The target is the ribonuclease P protein component from a Bacteroidales bacterium.

Target sequence: MTTGFTGMTITRETFKKAERLSSRKTITKLFESGNTLFTRYFKVIWAESETDSPFPARIAFAVPKKRIRHAVIRNLLKRRIREAYRKNKYPFYKFLVSENIQIALMVIFRKDTIEEYSTLEKAVREMLGRISSEIREKRY

Starting nanobody, numbered sequentially along the chain: QVQLVESGGGLVQPGGRLRLSCAASGFTRPPNFMQWYRQSPGTERELVAAIKLGIGNTDYGDSVKGRFTISRDNAKTTVYLEMNSLKPEDTATYYCSADVYVDEYWGRGTQVTVSS

Modelled complex:
């Protein structure tokens, strides 16, 4: 079964355009006043951001040029991180739906080395767990 | 031209304290946040502390929580790192970093050595 619940769409392994954070206004506000956390691999900025989207989260990924100088490598890392998110976002979406919250999320790679997919996948899972914990703490 | 200038490093005894400063200049848009990182030879740079310049929210690396405090001046052009209860393990080059959205700027670093 591939249907969502509670009026929000949860899909197992898709990554739709409506899940992408692209609004310049929202991104600017996120950097101005969003909540920040750091993991070993990511700088994360997040905030509550209600939309008419069926998805509980909108996300953008960045690999800074000063961290990774070669564009082909930045694109490779960005693709791996996005893929890891796509495959691992379902429990995170269920949490957001259960909390009746929509968020905007910016994920910035913070290492200067090429990382294997398996390493990035574990890092993404940890990151999503840490964001979930922070949301719970700020609401209670 | 963008400049980040660290100062206040030096040699200090274990249990001692230091205050690092990072002066930011030359930015056409103000940074969103500033950070302190540190690096010992043979290791990766590790986050020490971060502050979001607009609203003042802070975050700290696990190894320095409760001992170090990041702050900023009223003009938001200088950030500080108050380092208390210093340990030999805090010996490192300390770097200031500033972000304008995803663009990162780095200082040259200042050496902190904690030794008897």
């Amino acid at each position: 079964m591939t249907t969502g619940f509670t009026g929000m769409t949860i899909t197992r392994e898709t990554f739709k355009k409506a899940e992408r954070l692209s609004s310049r206004k929202t991104i600017t506000k996120l950097f101005e006043s969003g909540n920040t956390l750091f993991t070993r691999y990511f700088k994360v900025i997040w905030a509550e951001s209600e939309t008419d989207s069926p998805f509980p989260a909108r996300i953008a990924f960045a690999v800074p040029k000063k961290r990774i100088r070669h564009a082909v490598i930045r694109n490779l890392l960005k693709r791996r991180i996005r893929e890891a998110y796509r495959k691992n976002k379902y429990p995170f979406y269920k949490f957001l739906v259960s909390e009746n919250i929509q968020i905007a999320l910016m994920v910035i790679f913070r290492k200067d080395t090429i990382e294997e997919y398996s390493t990035l996948e574990k890092a993404v899972r940890e990151m999503l767990g840490r964001i979930s914990s922070e949301i719970r703490e700020k609401r209670y | 031209q963008v400049q980040l200038v660290e100062s206040g490093g030096g040699l200090v005894q274990p249990g001692g304290r230091l205050r690092l400063s990072c002066a930011a200049s030359g930015f056409t848009r103000p940074p969103n946040f500033m950070q302190w990182y540190r690096q010992s030879p043979g290791t990766e740079r590790e986050l020490v502390a971060a502050i979001k310049l607009g609203i003042g929210n802070t975050d700290y690396g696990d190894s320095v929580k409760g001992r170090f405090t990041i702050s900023r001046d009223n003009a938001k052009t200088t950030v500080y790192l108050e380092m208390n209860s210093l340990k030999p393990e805090d010996t490192a080059t300390y770097y200031c970093s500033a972000d304008v959205y995803v663009d990162e700027y780095w200082g040259r670093g200042t050496q902190v050595t904690v030794s008897s």

Every structure and binding outcome described here is a computational prediction, not a measurement.

The first step substitutes I55F in the binder's CDR2. With this variant, binding is expected to stay about level with the starting design, our initial reference. Neither version settles into a reliable position on the target, so there are no contacts to compare between the branched aliphatic side chain and the aromatic one. I55 stays.

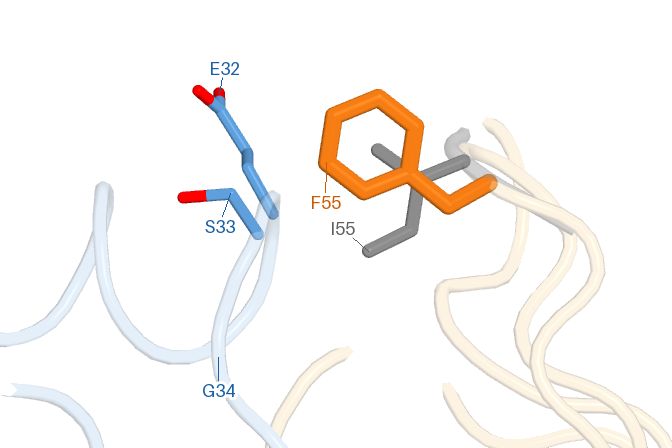
The binder's I55F is shown with target E32, S33 and G34, with the old side chain gray, the new one orange and target residues blue. In every panel, a dashed line is a polar contact in that particular model; the text goes by what most predictions agree on, which may be fewer bonds.

The next step tries V102P in CDR3. This variant shows poorer predicted binding. Proline restricts the backbone and removes an amide hydrogen, which may not suit this loop, but the placement is uncertain both before and after, so contacts cannot confirm that. V102 stays.

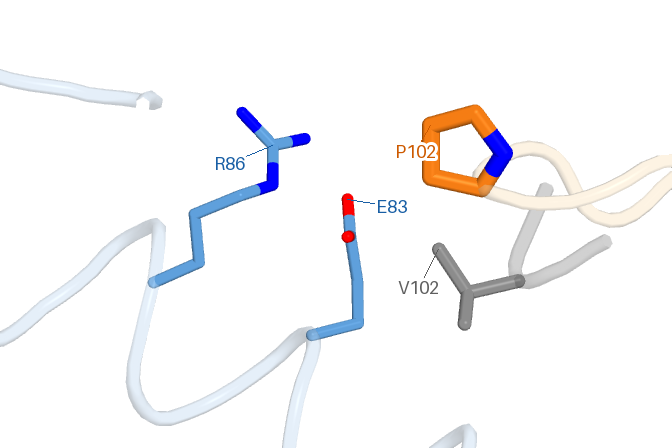
V102P is shown near target E83 and R86, with the old binder laid onto the new pose.

Back in CDR2, the substitution is G54N. In simulations of the complex, this variant is predicted to bind more favorably than the reference. The binder now takes a defined position, with N54 just brushing E32 on a target helix. So light a touch hardly explains the gain, and replacing a flexible glycine may also steady the loop. The G54N design becomes the reference.

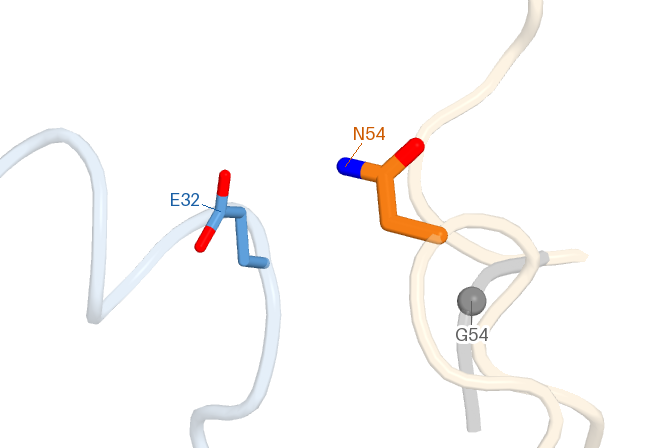
G54N is shown beside target E32.

Three CDR3 substitutions follow together, D99N/Y101W/E104T. Binding is expected to fall far below the reference. In the reference, the binder's D99 forms a salt bridge with target K43, and its E104 forms one with target R110 while resting against target F38. The binder's Y101 lies against target F31 and makes a backbone hydrogen bond with target K43.

The variant has no dependable pose. Removing negative charges that face a basic surface is a plausible cause, although the larger ring at 101 cannot be separated from it. None of the three is kept.

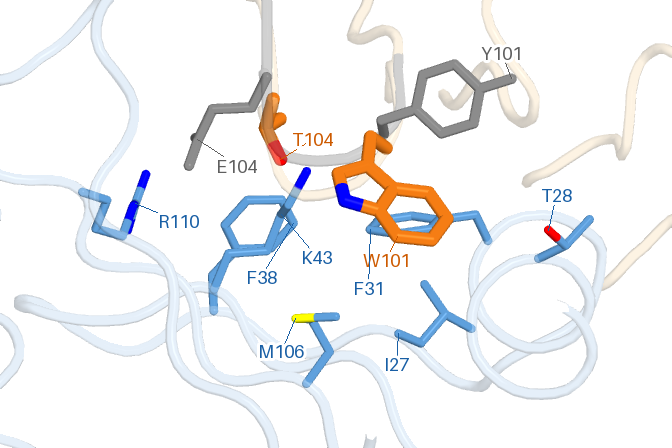
Y101W and E104T are laid onto the earlier design's pose, with target I27, T28, F31, F38, K43, M106 and R110.

The following step makes N57R in CDR2. The variant shows much poorer predicted binding. N57 has no consistent partner on the target, yet with arginine in its place the binder can no longer be positioned reliably. The contacts do not explain this loss, and N57 is retained.

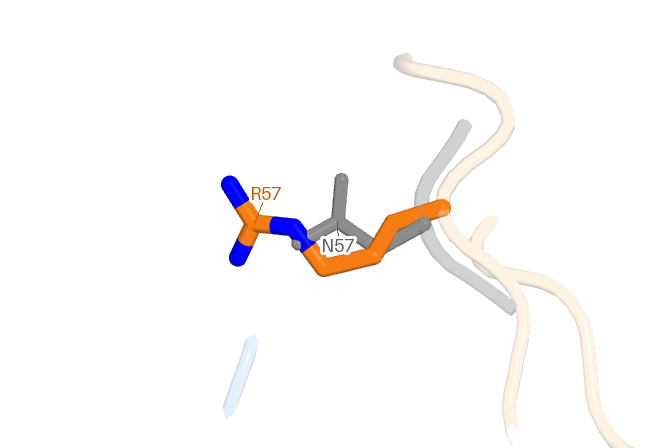
N57R is laid onto the earlier design's pose, with no target residue close enough to be drawn.

Next, F33L/K52Q changes CDR1 and CDR2 at once. In the modelled complex, this variant is predicted to bind far more favorably, and it becomes the reference. The binder's F33 had lain across target residues F31 to G34, whereas L33 rests against target K43. The binder's K52 had leaned on target S33, whereas Q52 lies against target T36 and hydrogen-bonds to it and to the backbone of target G34. A neutral amide can both donate and accept hydrogen bonds, which may suit this polar stretch.

The whole binder also shifts. Its Q35 gains contact with target F38 and a hydrogen bond to target K43, and its E44 pairs with target R40. Meanwhile, binder Y37 leaves target F38, binder D59 loses a salt bridge with target K138, and binder Y101 loses its backbone bond to target K43. With so much rearranged, neither substitution can take the credit alone.

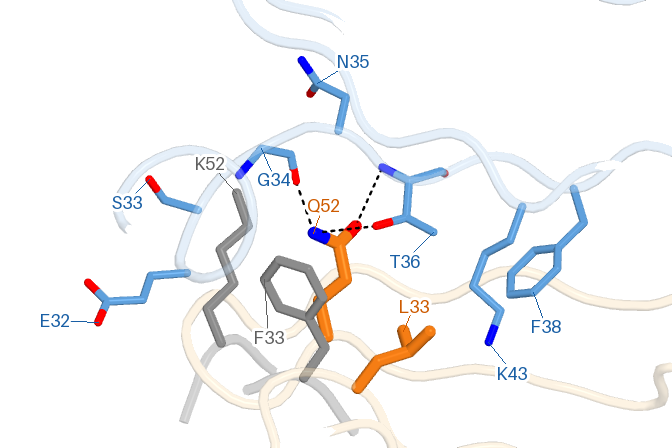
F33L and K52Q are shown with target E32, S33, G34, N35, T36, F38 and K43.

In CDR3, the next pair is Y101M/V102F. Binding is expected to decrease sharply. The binder's Y101 hydrogen-bonds to target T28 and lies against both T28 and F31 of that helix, while M101 keeps only F31. The binder's V102 sits against target F31, A62 and I108, and F102 extends this to target M106.

Elsewhere, binder L33 reaches target F38, and binder Q35 loses its bond to target K43. The lost hydrogen bonds may matter, or phenylalanine may be too bulky for the hydrophobic patch. The reference is unchanged.

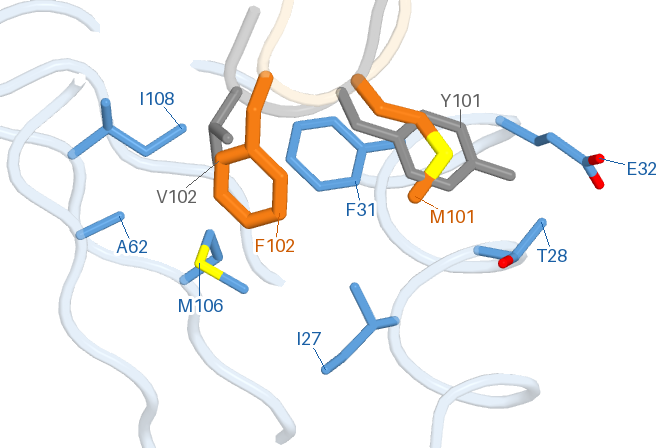
Y101M and V102F are shown with target I27, T28, F31, E32, A62, M106 and I108.

Y101R is then tested alone. Its predicted binding is essentially unchanged. Like tyrosine, arginine hydrogen-bonds to target T28 and lies against target T28 and F31, though binder V102 slips away from F31. A long side chain with a flat, polar end can apparently stand in for the phenol ring. With nothing gained, Y101 stays.

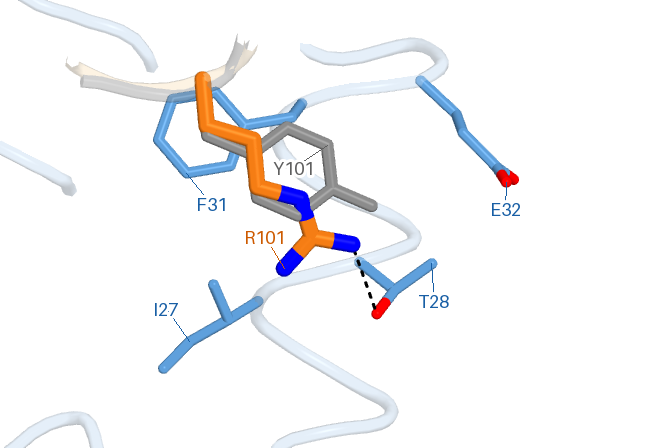
Y101R is shown with target I27, T28, F31 and E32.

The next step combines N32R/Y101D, in CDR1 and CDR3. In simulations, this variant is predicted to bind less favorably than the reference. The binder's N32 rests on target F31, and R32 keeps that contact while reaching target I45 and hydrogen-bonding to target T36. The short D101 still meets target F31 but loses target T28, and binder I55 parts from target S33. A carboxylate beside an aromatic ring may cost more than the arginine adds, though the two effects are not separated. Both substitutions are dropped.

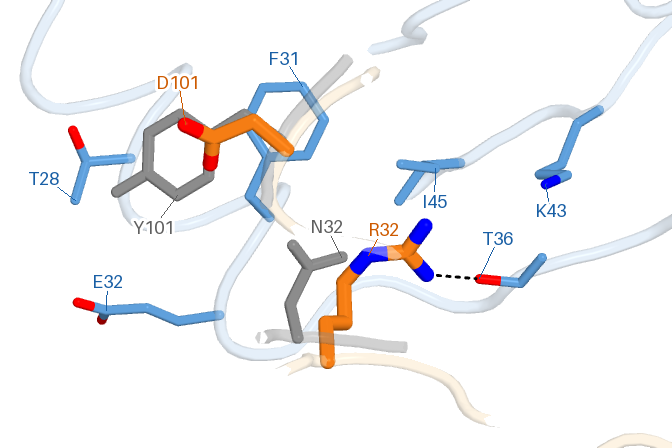
N32R and Y101D are shown with target T28, F31, E32, T36, K43 and I45.

Returning to CDR3, the substitutions are D99Q/V102L. Binding is expected to drop steeply. The reference has binder D99 paired with target K43 and binder V102 seated on target F31, A62 and I108, while the variant has no trustworthy placement. Glutamine cannot form the salt bridge, and leucine needs more room than valine, so either could be responsible. Neither is carried forward.

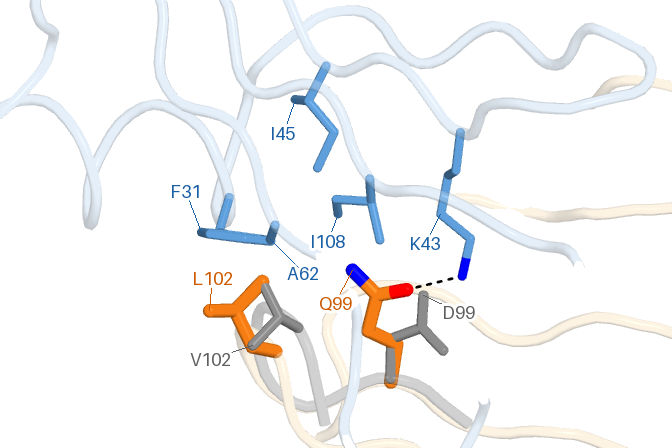
D99Q and V102L are shown with target F31, K43, I45, A62 and I108.

R29E/D59M alters CDR1 and CDR2. This variant shows better predicted binding and becomes the reference. Binder position 29 has no lasting target contact with either residue. The binder's D59 only grazed target F38, whereas M59 settles against T36 and F38 on the target strand.

A flexible, nonpolar side chain plausibly suits that aromatic surface better than a carboxylate, although the charge reversal at 29 could also contribute at a distance. The gain comes despite binder L33 loosening from target K43, binder Q35 losing its hydrogen bond there, and binder V102 leaving target F31.

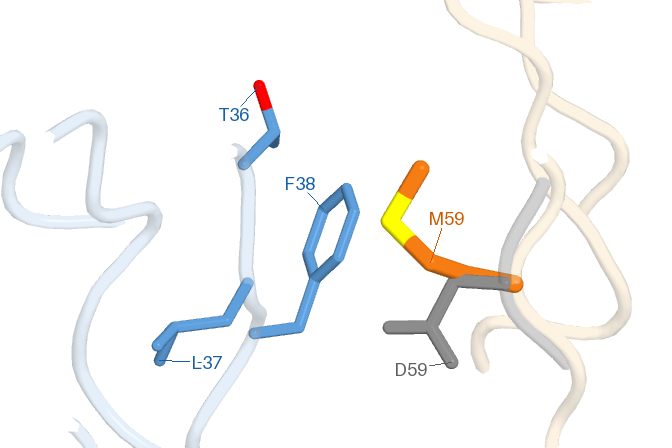
D59M is shown with target T36, L37 and F38.

All three loops change in L33I/N54E/D99E. In the modelled complex, this variant is predicted to bind far less favorably. The binder's I33 sits more firmly on target F38 and K43 than L33 did, and its E99 preserves the salt bridge with target K43. However, binder N54 had hydrogen-bonded to the backbone of target E32, and E54 only skims that residue, bringing like charges together.

In addition, binder Q35 leaves target F38, and binder E104 loses its salt bridge with target K43 and its packing against target R67. Charge repulsion and a disturbed CDR3 are both possible causes. The set is discarded.

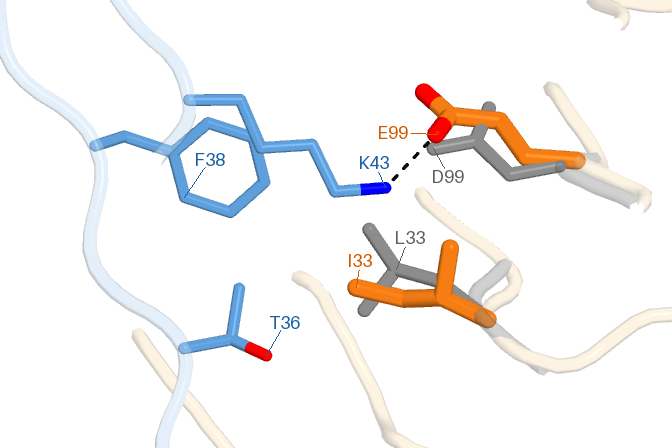
L33I and D99E are shown with target T36, F38 and K43.

With N32T/E104W, in CDR1 and CDR3, binding is expected to decrease. The binder's T32 makes only faint contact with target F31, where N32 sat snugly. Its E104 had formed salt bridges with target K43 and R67 and a backbone hydrogen bond with target K66. W104 instead lies against target P64, R67 and R110, with a backbone bond to R67.

The rest of CDR3 gains contacts, including a salt bridge from binder D99 to target R110. In CDR2, however, A50 leaves target F38 and Q52 leaves target T36. The added packing may not make up for the lost charge pairing and CDR2 contacts. The reference stands.

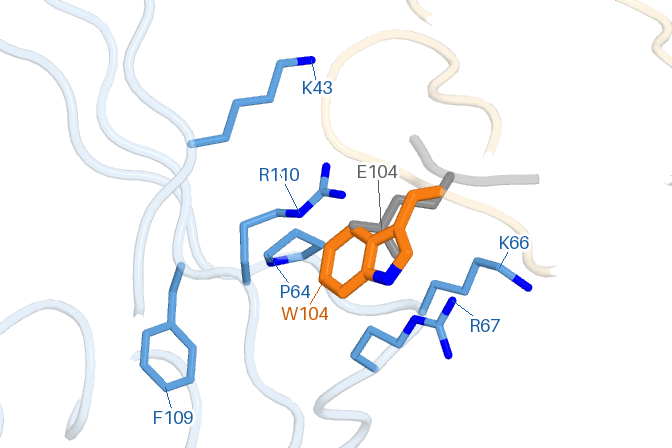
E104W is shown with target K43, P64, K66, R67, F109 and R110.

Y101W is now tried by itself. The variant shows poorer predicted binding. In this reference, binder Y101 rests only on target F31, and W101 adds target T28. Binder L33 also regains target K43, and binder V102 regains target F31. These contacts do not account for the decline, a reminder that touching more of the target need not mean a better fit. Y101 is kept.

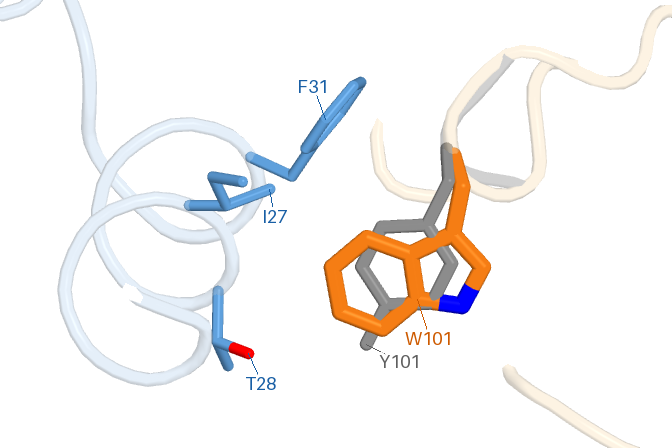
Y101W is shown with target I27, T28 and F31.

The next substitutions are L33F/I55V/N57R, across CDR1 and CDR2. In simulations, this variant is predicted to bind more favorably, and it becomes the reference. The binder's L33 had only brushed target T36, F38 and K43, while F33 fits against target F31, T36, K43 and I45. Its V55 keeps the contact that I55 made with target S33. Where binder N57 had no regular partner, R57 hydrogen-bonds to the backbone of target S33 and G34.

Binder Q52 moves from target T36 to lie against target E32 and S33 and bond to the backbone of target F31, while binder Q35 leaves target F38. Notice that N57R alone was predicted to be very harmful earlier, and that F33 was removed in a favorable step. The shifted pose may have given both a different setting, though their separate contributions are unknown.

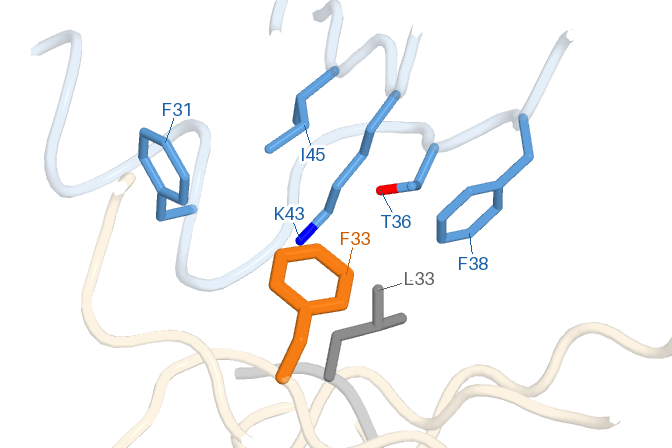
L33F is shown with target F31, T36, F38, K43 and I45.

Another step brings N54L/M59Y/V102R, in CDR2 and CDR3. Binding is expected to decrease relative to the reference. The binder's L54 rests on target E32 as N54 did. Its Y59 keeps the contacts of M59 with target T36 and F38 and adds a hydrogen bond to the T36 backbone, and binder Y37 gains one to target R67. The binder's R102 keeps target A62 but trades target I108 for M106. Placing a charge on this hydrophobic patch is a likely cost, though it is not tested alone. None of these is kept.

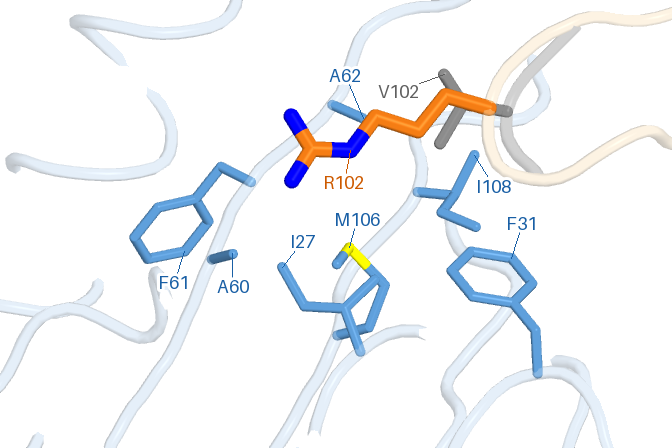
V102R is shown with target I27, F31, A60, F61, A62, M106 and I108.

The best design overall is therefore the reference set by L33F/I55V/N57R. It differs from the start by R29E/K52Q/G54N/I55V/N57R/D59M, with position 33 back to phenylalanine. It is predicted to bind far better than the starting design, through a confidently modelled interface.

Its sequence is: QVQLVESGGGLVQPGGRLRLSCAASGFTEPPNFMQWYRQSPGTERELVAAIQLNVGRTMYGDSVKGRFTISRDNAKTTVYLEMNSLKPEDTATYYCSADVYVDEYWGRGTQVTVSS

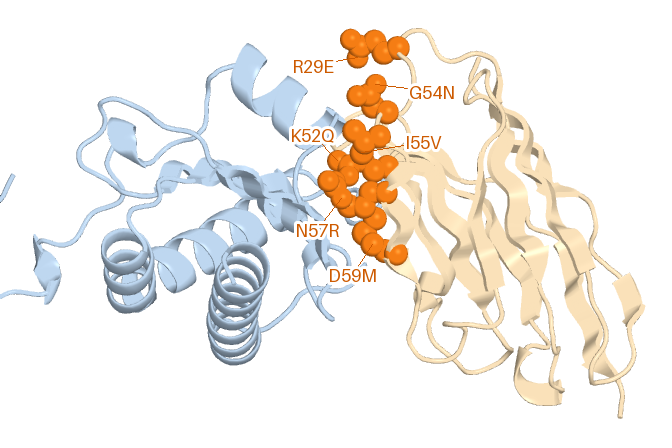
The whole final complex is shown with the target pale blue, the binder pale orange and the side chains that differ from the start as orange spheres.

For this target, the predictions favor a binder that covers the exposed hydrophobic residues. Binder N32, F33 and Y101 gather around target F31, with F33 also reaching target I45. Binder L47, A50 and M59 provide a nonpolar surface for target F38, and the compact V102 meets target A62 and I108. Along the target's F31 to G34 stretch, the predictions favor hydrogen-bond donors for the backbone, supplied by binder Q52 and R57, with N54 and V55 alongside.

The target's basic residues call for acidic partners: binder D99 for target K43, E104 for target R67, and framework E44 for target K111. The binder's framework W106 also lies against target K66.

The predictions disfavor proline at binder position 102 and tryptophan at 101, where arginine is tolerated. With less certainty, because these changes came in combinations, they also disfavor larger or charged residues at 102, replacing D99 or E104, and an acidic residue at 54 facing target E32. Arginine at 57 appears in a favored design only where it can reach the target backbone, so each preference is best read together with the pose in which it arises.